Designing a minibinder for a superfamily I helicase

The target is a superfamily I DNA/RNA helicase from Actinomycetes, possibly a single domain of it. Helicases use ATP to unwind nucleic acids.

Target sequence: MADWLDQGVRPDEIAVCTRFNLLQDKVREQLTAEGIPAVKVRDRPGADVVAVRLASMHAMKGLEFRCVAVLGVTAGAVPFAKEVTPAEVDSLQHESDLLQQRCPLFVACTRARERLAVSYSGTPSPFLPTDGAG

The site combines a largely hydrophobic face of helices and strands, an exposed strand edge and several charged loops. The binder has 70 residues, forming three helices and a short strand.

Starting binder: MSDDDQFFFIIRILKRFFGSKFYVLRITPELREFMKEIERKLEESDDEDVWEEAMEDLMDLLKKFFKEEE

A model of the two together, with the target as the first chain:
């Protein structure tokens, strides 16, 4: 068994991904209160910084982590309604906007090498399966 | 400590504070290769049909492994 088991999954191998940057401060506060250091990807932490990486979905592009938790995949936030043209205004732009809103969720979910966790509060995003029962 | 313990500890903190439901999926080597293949296809095309197929494949995987963790 390789010695990496003595170290486990280091915090810098974990990403917590949110739709909006504002939630990252709350996540960092709660993790820090439990003794888990966390830093924001947008602050460009060095690779040697042993802390959980906090990122927006868009910021996950080009990154890869052993474990990724994607927070806030909730109706109204994914897709973000302000960025979706109403279908009655322009149906072609509406479909293009919806596709653009799916891309960051897909990118965030595919950055995980070993574990992916996806979460929502209240009503889940319409982009998620409604449930395991169909 | 096992390689998963830190991650699940973080999930428990987040679940408690945010009142969120979490669904956890283990990425097997086969699943990872499948996801890489889809990503490669998407890099070759911005075709809407390719993106819809990729999203359907991801949804099928999530549904298959979609489990609530408390």
């Amino acid at each position: 068994m390789a010695d990496w088991l003595d170290q486990g999954v280091r915090p810098d191998e974990i990403a917590v991904c949110t739709r909006f940057n504002l939630l990252q401060d709350k996540v960092r506060e709660q993790l820090t209160a439990e003794g888990i250091p966390a830093v924001k990807v947008r602050d460009r932490p060095g690779a040697d910084v042993v802390a959980v990486r906090l990122a927006s979905m868009h910021a996950m592009k080009g990154l890869e982590f052993r474990c990724v938790a994607v927070l806030g995949v909730t109706a109204g936030a994914v897709p973000f309604a302000k960025e979706v043209t109403p279908a009655e205004v322009d149906s072609l732009q509406h479909e293009s906007d919806l596709l653009q809103q799916r891309c960051p969720l897909f990118v965030a979910c595919t950055r995980a090498r070993e574990r992916l966790a996806v979460s929502y509060s209240g009503t889940p995003s319409p982009f998620l399966p409604t449930d395991g029962a169909g | 400590m096992s390689d998963d313990d830190q991650f699940f500890f973080i999930i428990r903190i987040l679940k408690r504070f945010f009142g969120s439901k979490f669904y956890v999926l283990r990425i097997t080597p086969e699943l990872r290769e499948f996801m890489k293949e889809i990503e490669r296809k998407l890099e070759e095309s911005d075709d809407e049909d390719v993106w819809e197929e990729a999203m359907e494949d991801l949804m099928d995987l999530l549904k298959k492994f979609f489990k609530e963790e408390e």

All structures here are computed, and every effect on binding comes from a calculated interface score rather than an experiment. Edits are always to the binder, and each mutant is made from, and compared with, the best design so far.

1. What do S2H, near the N terminus, and E39N, in helix 2, do together? Result: The score is essentially unchanged, and the starting design stays. Binder H2 only grazes target G8, where serine had no stable contact. Binder N39 gives up the glutamate's salt bridge to target R111 but hydrogen bonds to and rests against target T110, which may compensate.

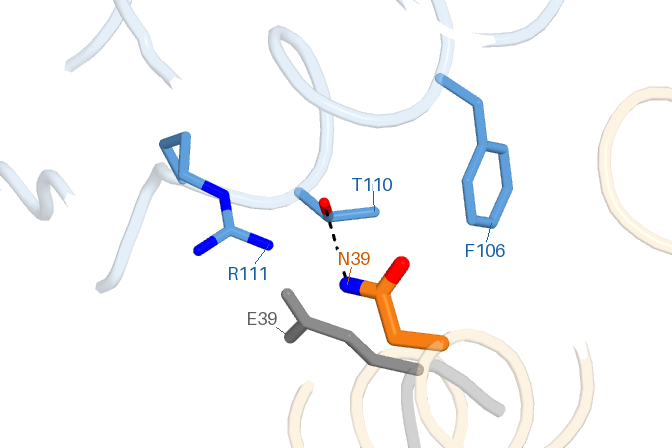
E39N with target F106, T110 and R111; in close-ups the old side chain is gray, the new one orange and target residues blue. In every panel, a dashed line is a polar contact in that particular model; the description keeps to bonds found in a majority of the models.

2. How does a mutant with D3S, in the opening loop, and R32E, in helix 2, fare? Result: It scores about level and is not kept. Binder S3 replaces a salt bridge to target R66 with a hydrogen bond. Reversing the charge at binder position 32 removes a salt bridge to target E64, but also ends contact with the like-charged target R113, so the effects may cancel.

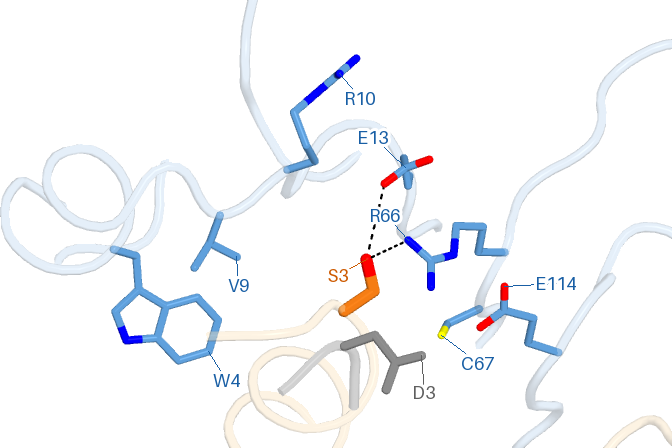
D3S with target V9, R66 and E114 among the surrounding residues.

3. What follows from K63G in helix 3? Result: No real change is predicted, and the edit is dropped. The lysine lies against target P129, which glycine hardly reaches. That contact appears to contribute little here.

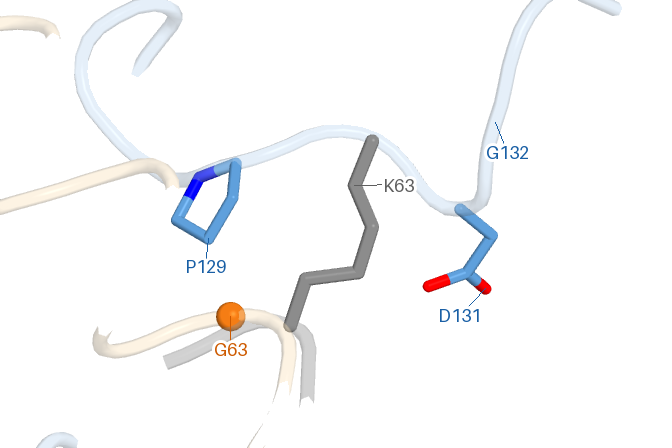
K63G with target P129, D131 and G132.

4. What is the effect of E52N, also in helix 3? Result: The mutant is comparable by the score and is set aside. The glutamate has no lasting contact, while the neutral asparagine leans on target L99. Binder W51 meanwhile parts from target F106, perhaps offsetting this.

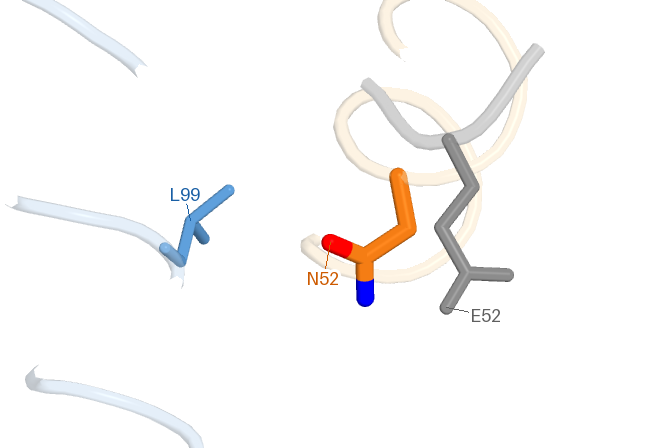
E52N with target L99.

5. What happens with L25M and R26M in the strand? Result: Predicted binding holds steady, so neither is retained. Binder M25 keeps the backbone hydrogen bond to target L116 and adds side-chain contact with it. Binder M26 removes a positive charge near target R115, but also most of the arginine's packing there.

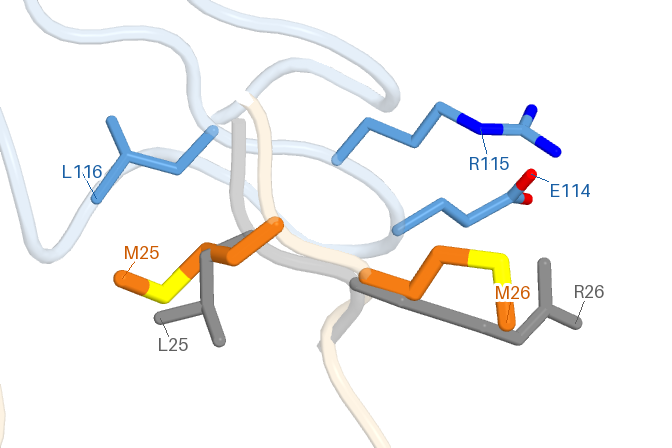
L25M and R26M with target E114, R115 and L116.

6. How do V24I, in the strand, and R32Q, in helix 2, compare? Result: They make no appreciable difference to the score and are dropped. Isoleucine, like valine, only brushes target L116 and A117. Glutamine loses both the salt bridge to target E64 and the like-charge pairing with target R113, again suggesting that binder R32 is dispensable.

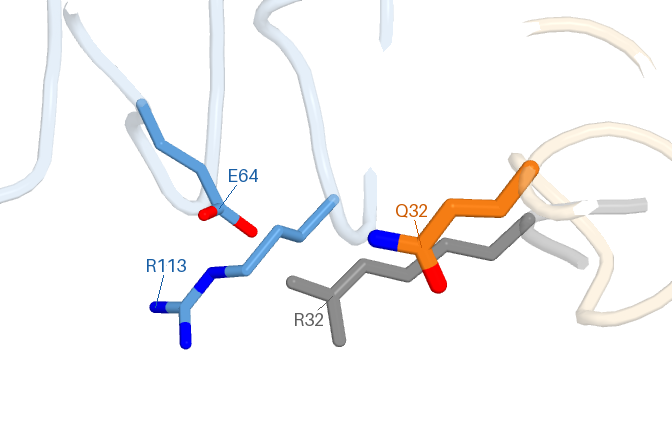
R32Q with target E64 and R113.

7. What does S20P do in the loop before the strand? Result: It is predicted to weaken binding and is rejected. Serine hydrogen bonds to target S121, whereas proline can only rest against it. The missing bond may matter, or the rigid ring may constrain the turn into the strand.

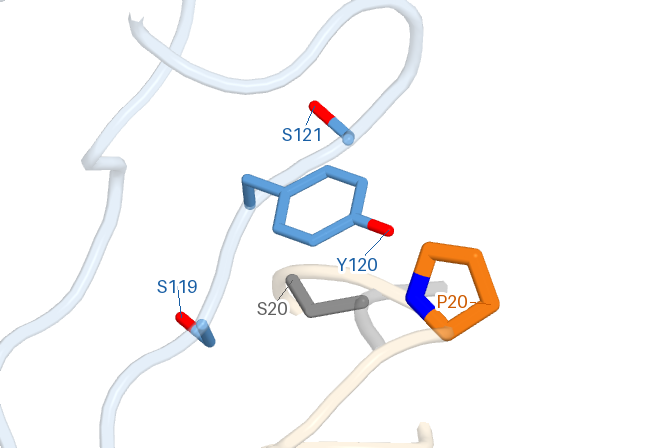
S20P with target S119, Y120 and S121.

8. What comes of F17N, in helix 1, with Y23L, in the strand? Result: The score barely moves, and the starting design remains. Binder N17 still lies against target Q30 and adds a hydrogen bond, a natural pairing of two amides. Binder L23 loses the tyrosine's hydrogen bond to target Y120 but still contacts that ring and keeps its backbone bond to target V118.

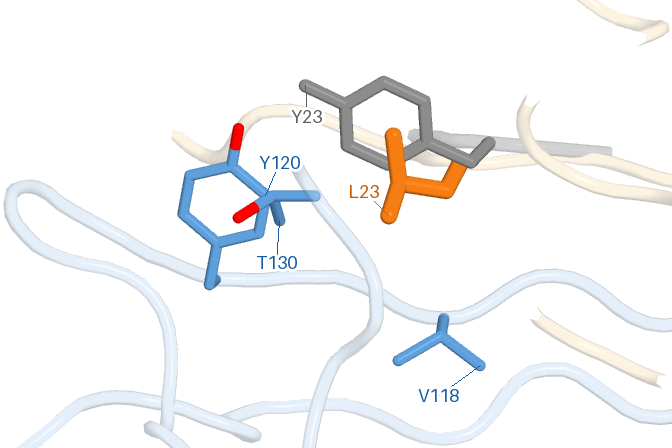
Y23L with target V118, Y120 and T130.

9. How does F7L, in helix 1, fare alongside E39L? Result: This mutant is inferior by the score and is discarded. Binder F7 fills a pocket of target I14, C67, V68, A69, R115 and A117, while the smaller leucine reaches only C67 and R115. Binder L39 trades the salt bridge to target R111 for contact with target F106. An underfilled pocket is a plausible cause, but either edit could be responsible.

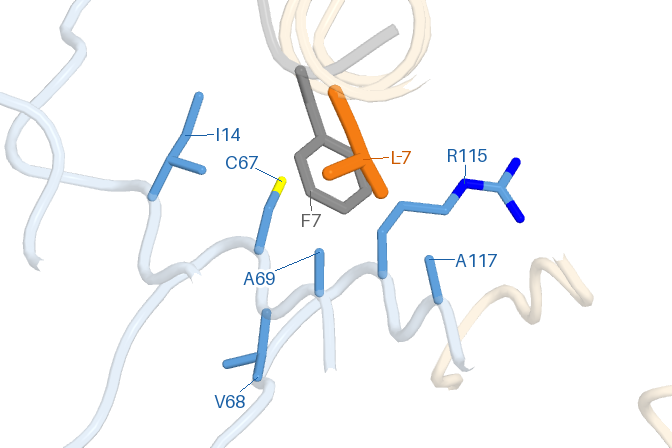
F7L with target I14, C67, V68, A69, R115 and A117.

10. What about K21H, at the start of the strand? Result: The predicted effect is neutral, and lysine stays. Both residues lie against target Y120 and form a backbone hydrogen bond with it, an interaction that needs no particular side chain.

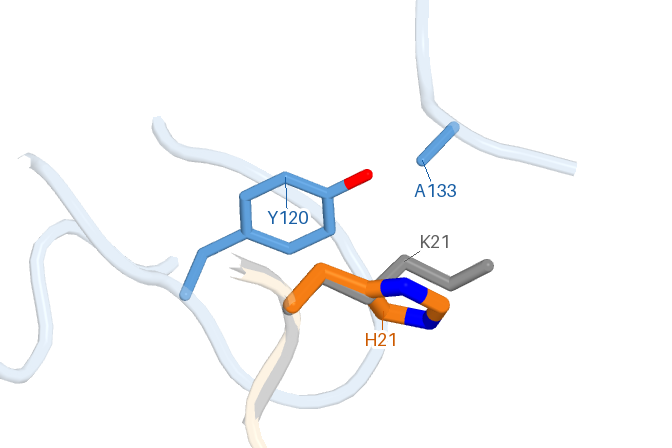
K21H with target Y120 and A133.

11. What does Y23F do on its own? Result: It scores much the same and is not adopted. Removing the hydroxyl ends the hydrogen bond to target Y120, while the ring contact and the backbone bond to target V118 persist. As with leucine, the hydroxyl seems unnecessary.

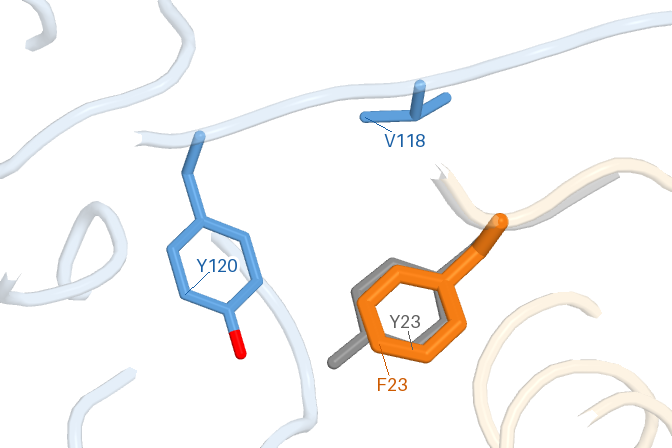
Y23F with target V118 and Y120.

12. What is the outcome of D4Y, in the opening loop, with I27V, just after the strand? Result: The pair gives a predicted gain and becomes the best design so far. Binder D4 forms a salt bridge with target R115 but sits near the negative target E114. Tyrosine instead hydrogen bonds to E114 and spreads across target V9, C67, E114 and R115, while binder D3 gains a backbone bond to target V9. The smaller binder V27 lets go of target A112 but keeps its backbone bond to target E114. Tyrosine's broad, uncharged contact looks the likelier cause, though neither edit is tested alone.

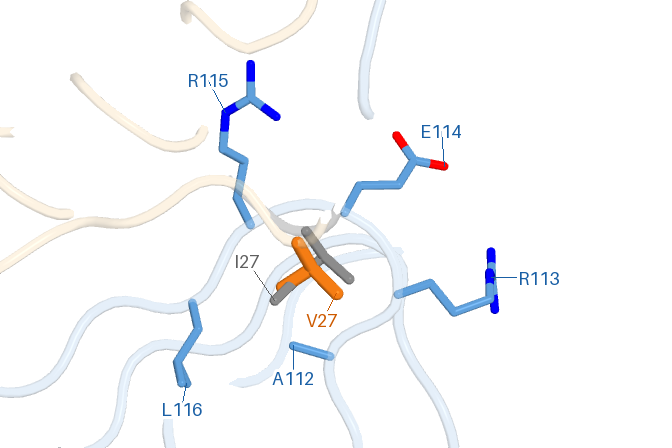
I27V with target A112, R113, E114, R115 and L116.

13. What does L25H do in the strand? Result: It is predicted to strengthen binding greatly and is carried forward in the best design so far. Histidine keeps the backbone bond to target L116 but loses the leucine's side-chain contact, so local contacts do not explain the gain. Elsewhere, binder Y23, L62 and F66 newly meet target V118, L105 and V73, respectively, while some other contacts lapse. The binder may be settling differently against the target.

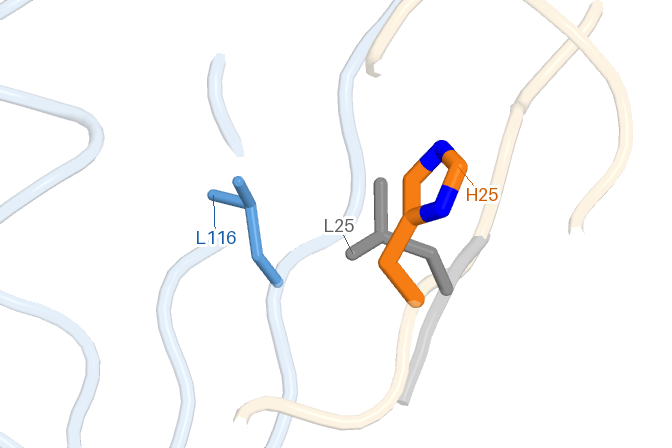
L25H with target L116.

14. What follows from F8Y in helix 1? Result: The score shows no clear change, so phenylalanine stays. It has no consistent target contact, whereas tyrosine's hydroxyl hydrogen bonds to target R115. A bond at the rim may add little because water competes for it.

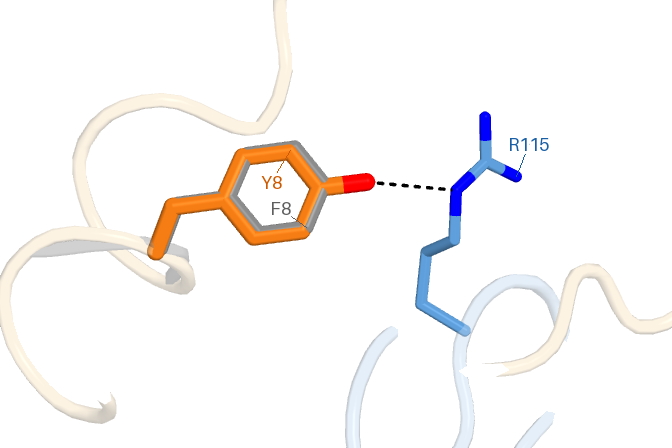
F8Y with target R115.

15. How does D3H fare together with K63G? Result: A large predicted loss rules the mutant out. Binder H3 lies against and hydrogen bonds to target R66, but the backbone bond to target V9 is gone. Glycine again hardly reaches target P129. Since K63G alone is neutral in the starting design, suspicion falls on D3H, although glycine could matter more in this background.

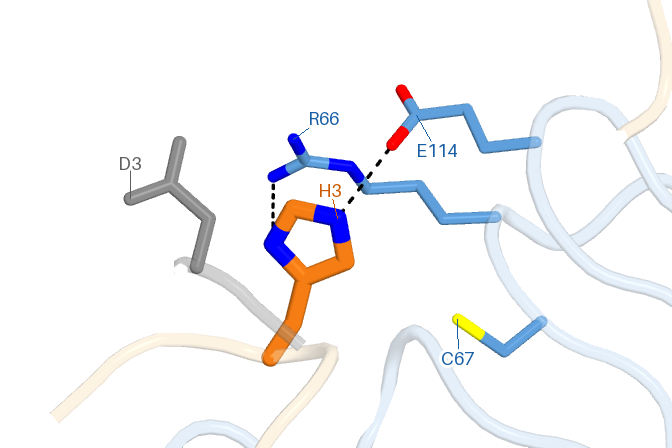
D3H with target R66, C67 and E114, with the old binder laid onto the new pose.

16. What do F17M, in helix 1, and I38M, in helix 2, do? Result: The mutant is far inferior by the score and is not kept. Binder M17 extends from target Q30 to K26 and V27, and binder M38 still meets target F106. Elsewhere, binder I13 leaves target Q30 and binder Y23 loses its packing on target V118. Flexible methionines may hold the helices less firmly, but the contacts neither explain so large a drop nor single out one edit.

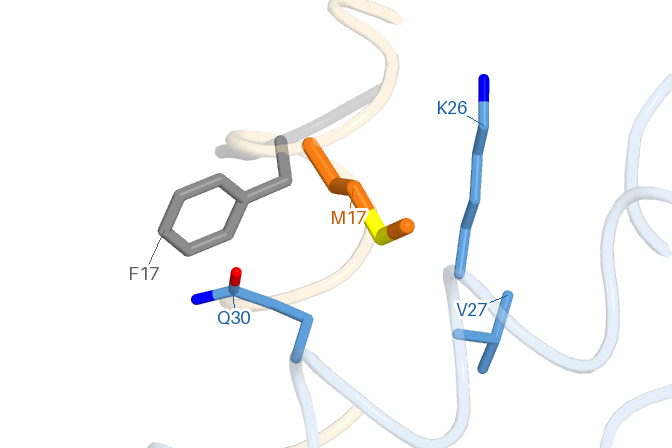
F17M with target K26, V27 and Q30.

17. What is the effect of E39D in helix 2? Result: It is predicted to weaken binding sharply, and glutamate stays. Aspartate has the same charge but is one carbon shorter, so it misses target R111 and only skims target F106. The similarly sized asparagine, tolerated in mutant 1, finds a substitute partner in target T110. Aspartate may suffer from leaving an unpaired charge beside a hydrophobic surface.

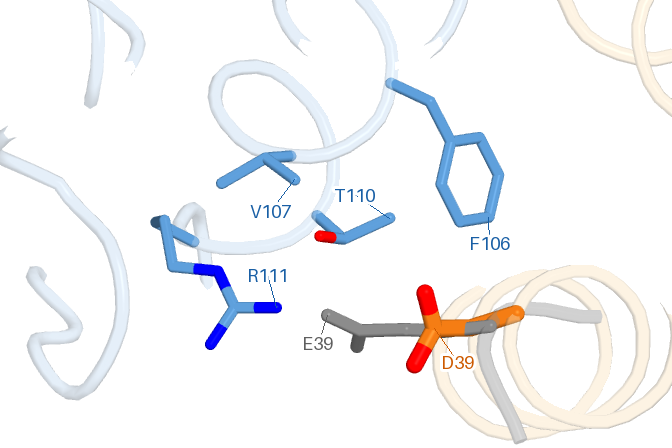
E39D with target F106, V107, T110 and R111.

18. What happens with F18D, at the end of helix 1? Result: The predicted loss is large, and the edit is rejected. Phenylalanine covers target L23, K26 and V27, while aspartate leaves them and scarcely contacts target S121. A small, charged side chain probably cannot replace the ring on this mostly nonpolar patch.

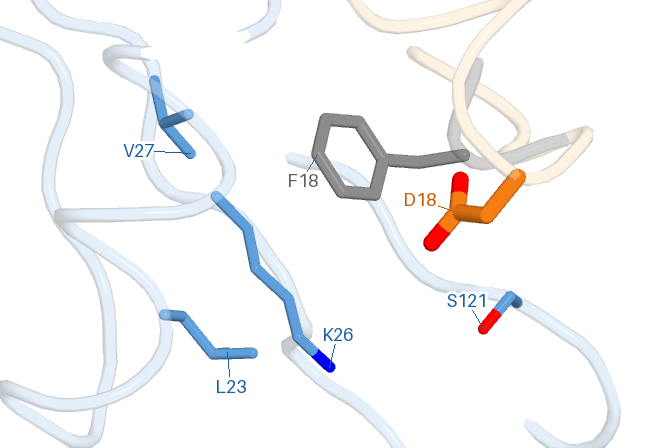
F18D with target L23, K26, V27 and S121.

19. How do I11L, in helix 1, and R26P, in the strand, fare? Result: They are much inferior by the score and are dropped. Binder L11 still contacts target A117, and binder P26 still contacts target R115. Methionine is tolerated at position 26 in mutant 5, so losing arginine seems an unlikely cause. Proline, with its restricted backbone and missing amide hydrogen, may distort the strand, though I11L could contribute.

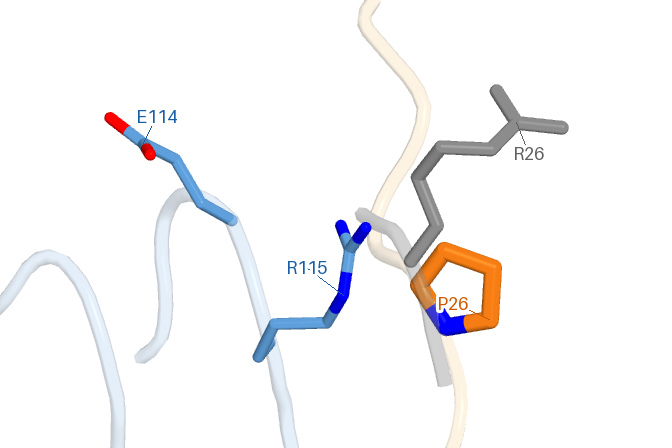
R26P with target E114 and R115.

The best design overall is mutant 13, carrying D4Y, L25H and I27V. It is far superior to the start by the score, and its interface is predicted with confidence.

Final binder: MSDYDQFFFIIRILKRFFGSKFYVHRVTPELREFMKEIERKLEESDDEDVWEEAMEDLMDLLKKFFKEEE

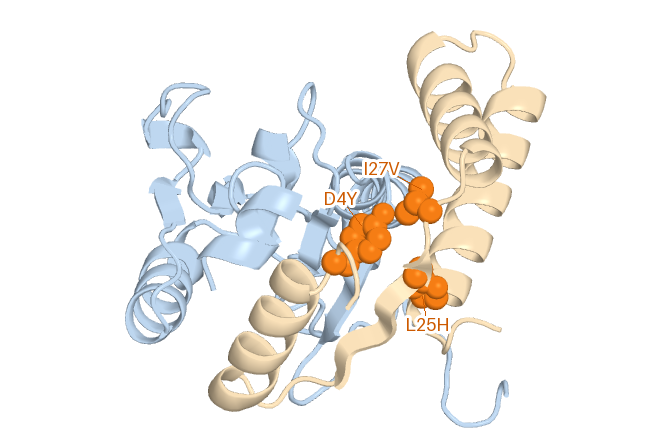
The final complex, with the target pale blue, the binder pale orange and side chains that differ from the start as orange spheres.

The predictions favor large hydrophobic side chains on helix 1: binder F18 over target L23, K26 and V27, and probably binder F7 in the pocket around target I14 and A69. Binder I10 and L14, and L58, L62, F65 and F66 on helix 3, supply further nonpolar contact, though they are never varied.

Along the target's strand edge, the models favor backbone hydrogen bonds from binder positions 23, 25 and 27 to target V118, L116 and E114. Histidine is preferred at 25, while 21 and 23 accept substitutions. Tyrosine at 4 is favored together with valine at 27, and position 39 suits a glutamate long enough to reach target R111.

The predictions argue against aspartate at 18 or 39 and proline at 20. With less certainty, because they come in pairs, they also disfavor F7L, D3H, R26P and the combination of F17M and I38M. An added contact is not enough by itself, since several mutants make one with no predicted gain.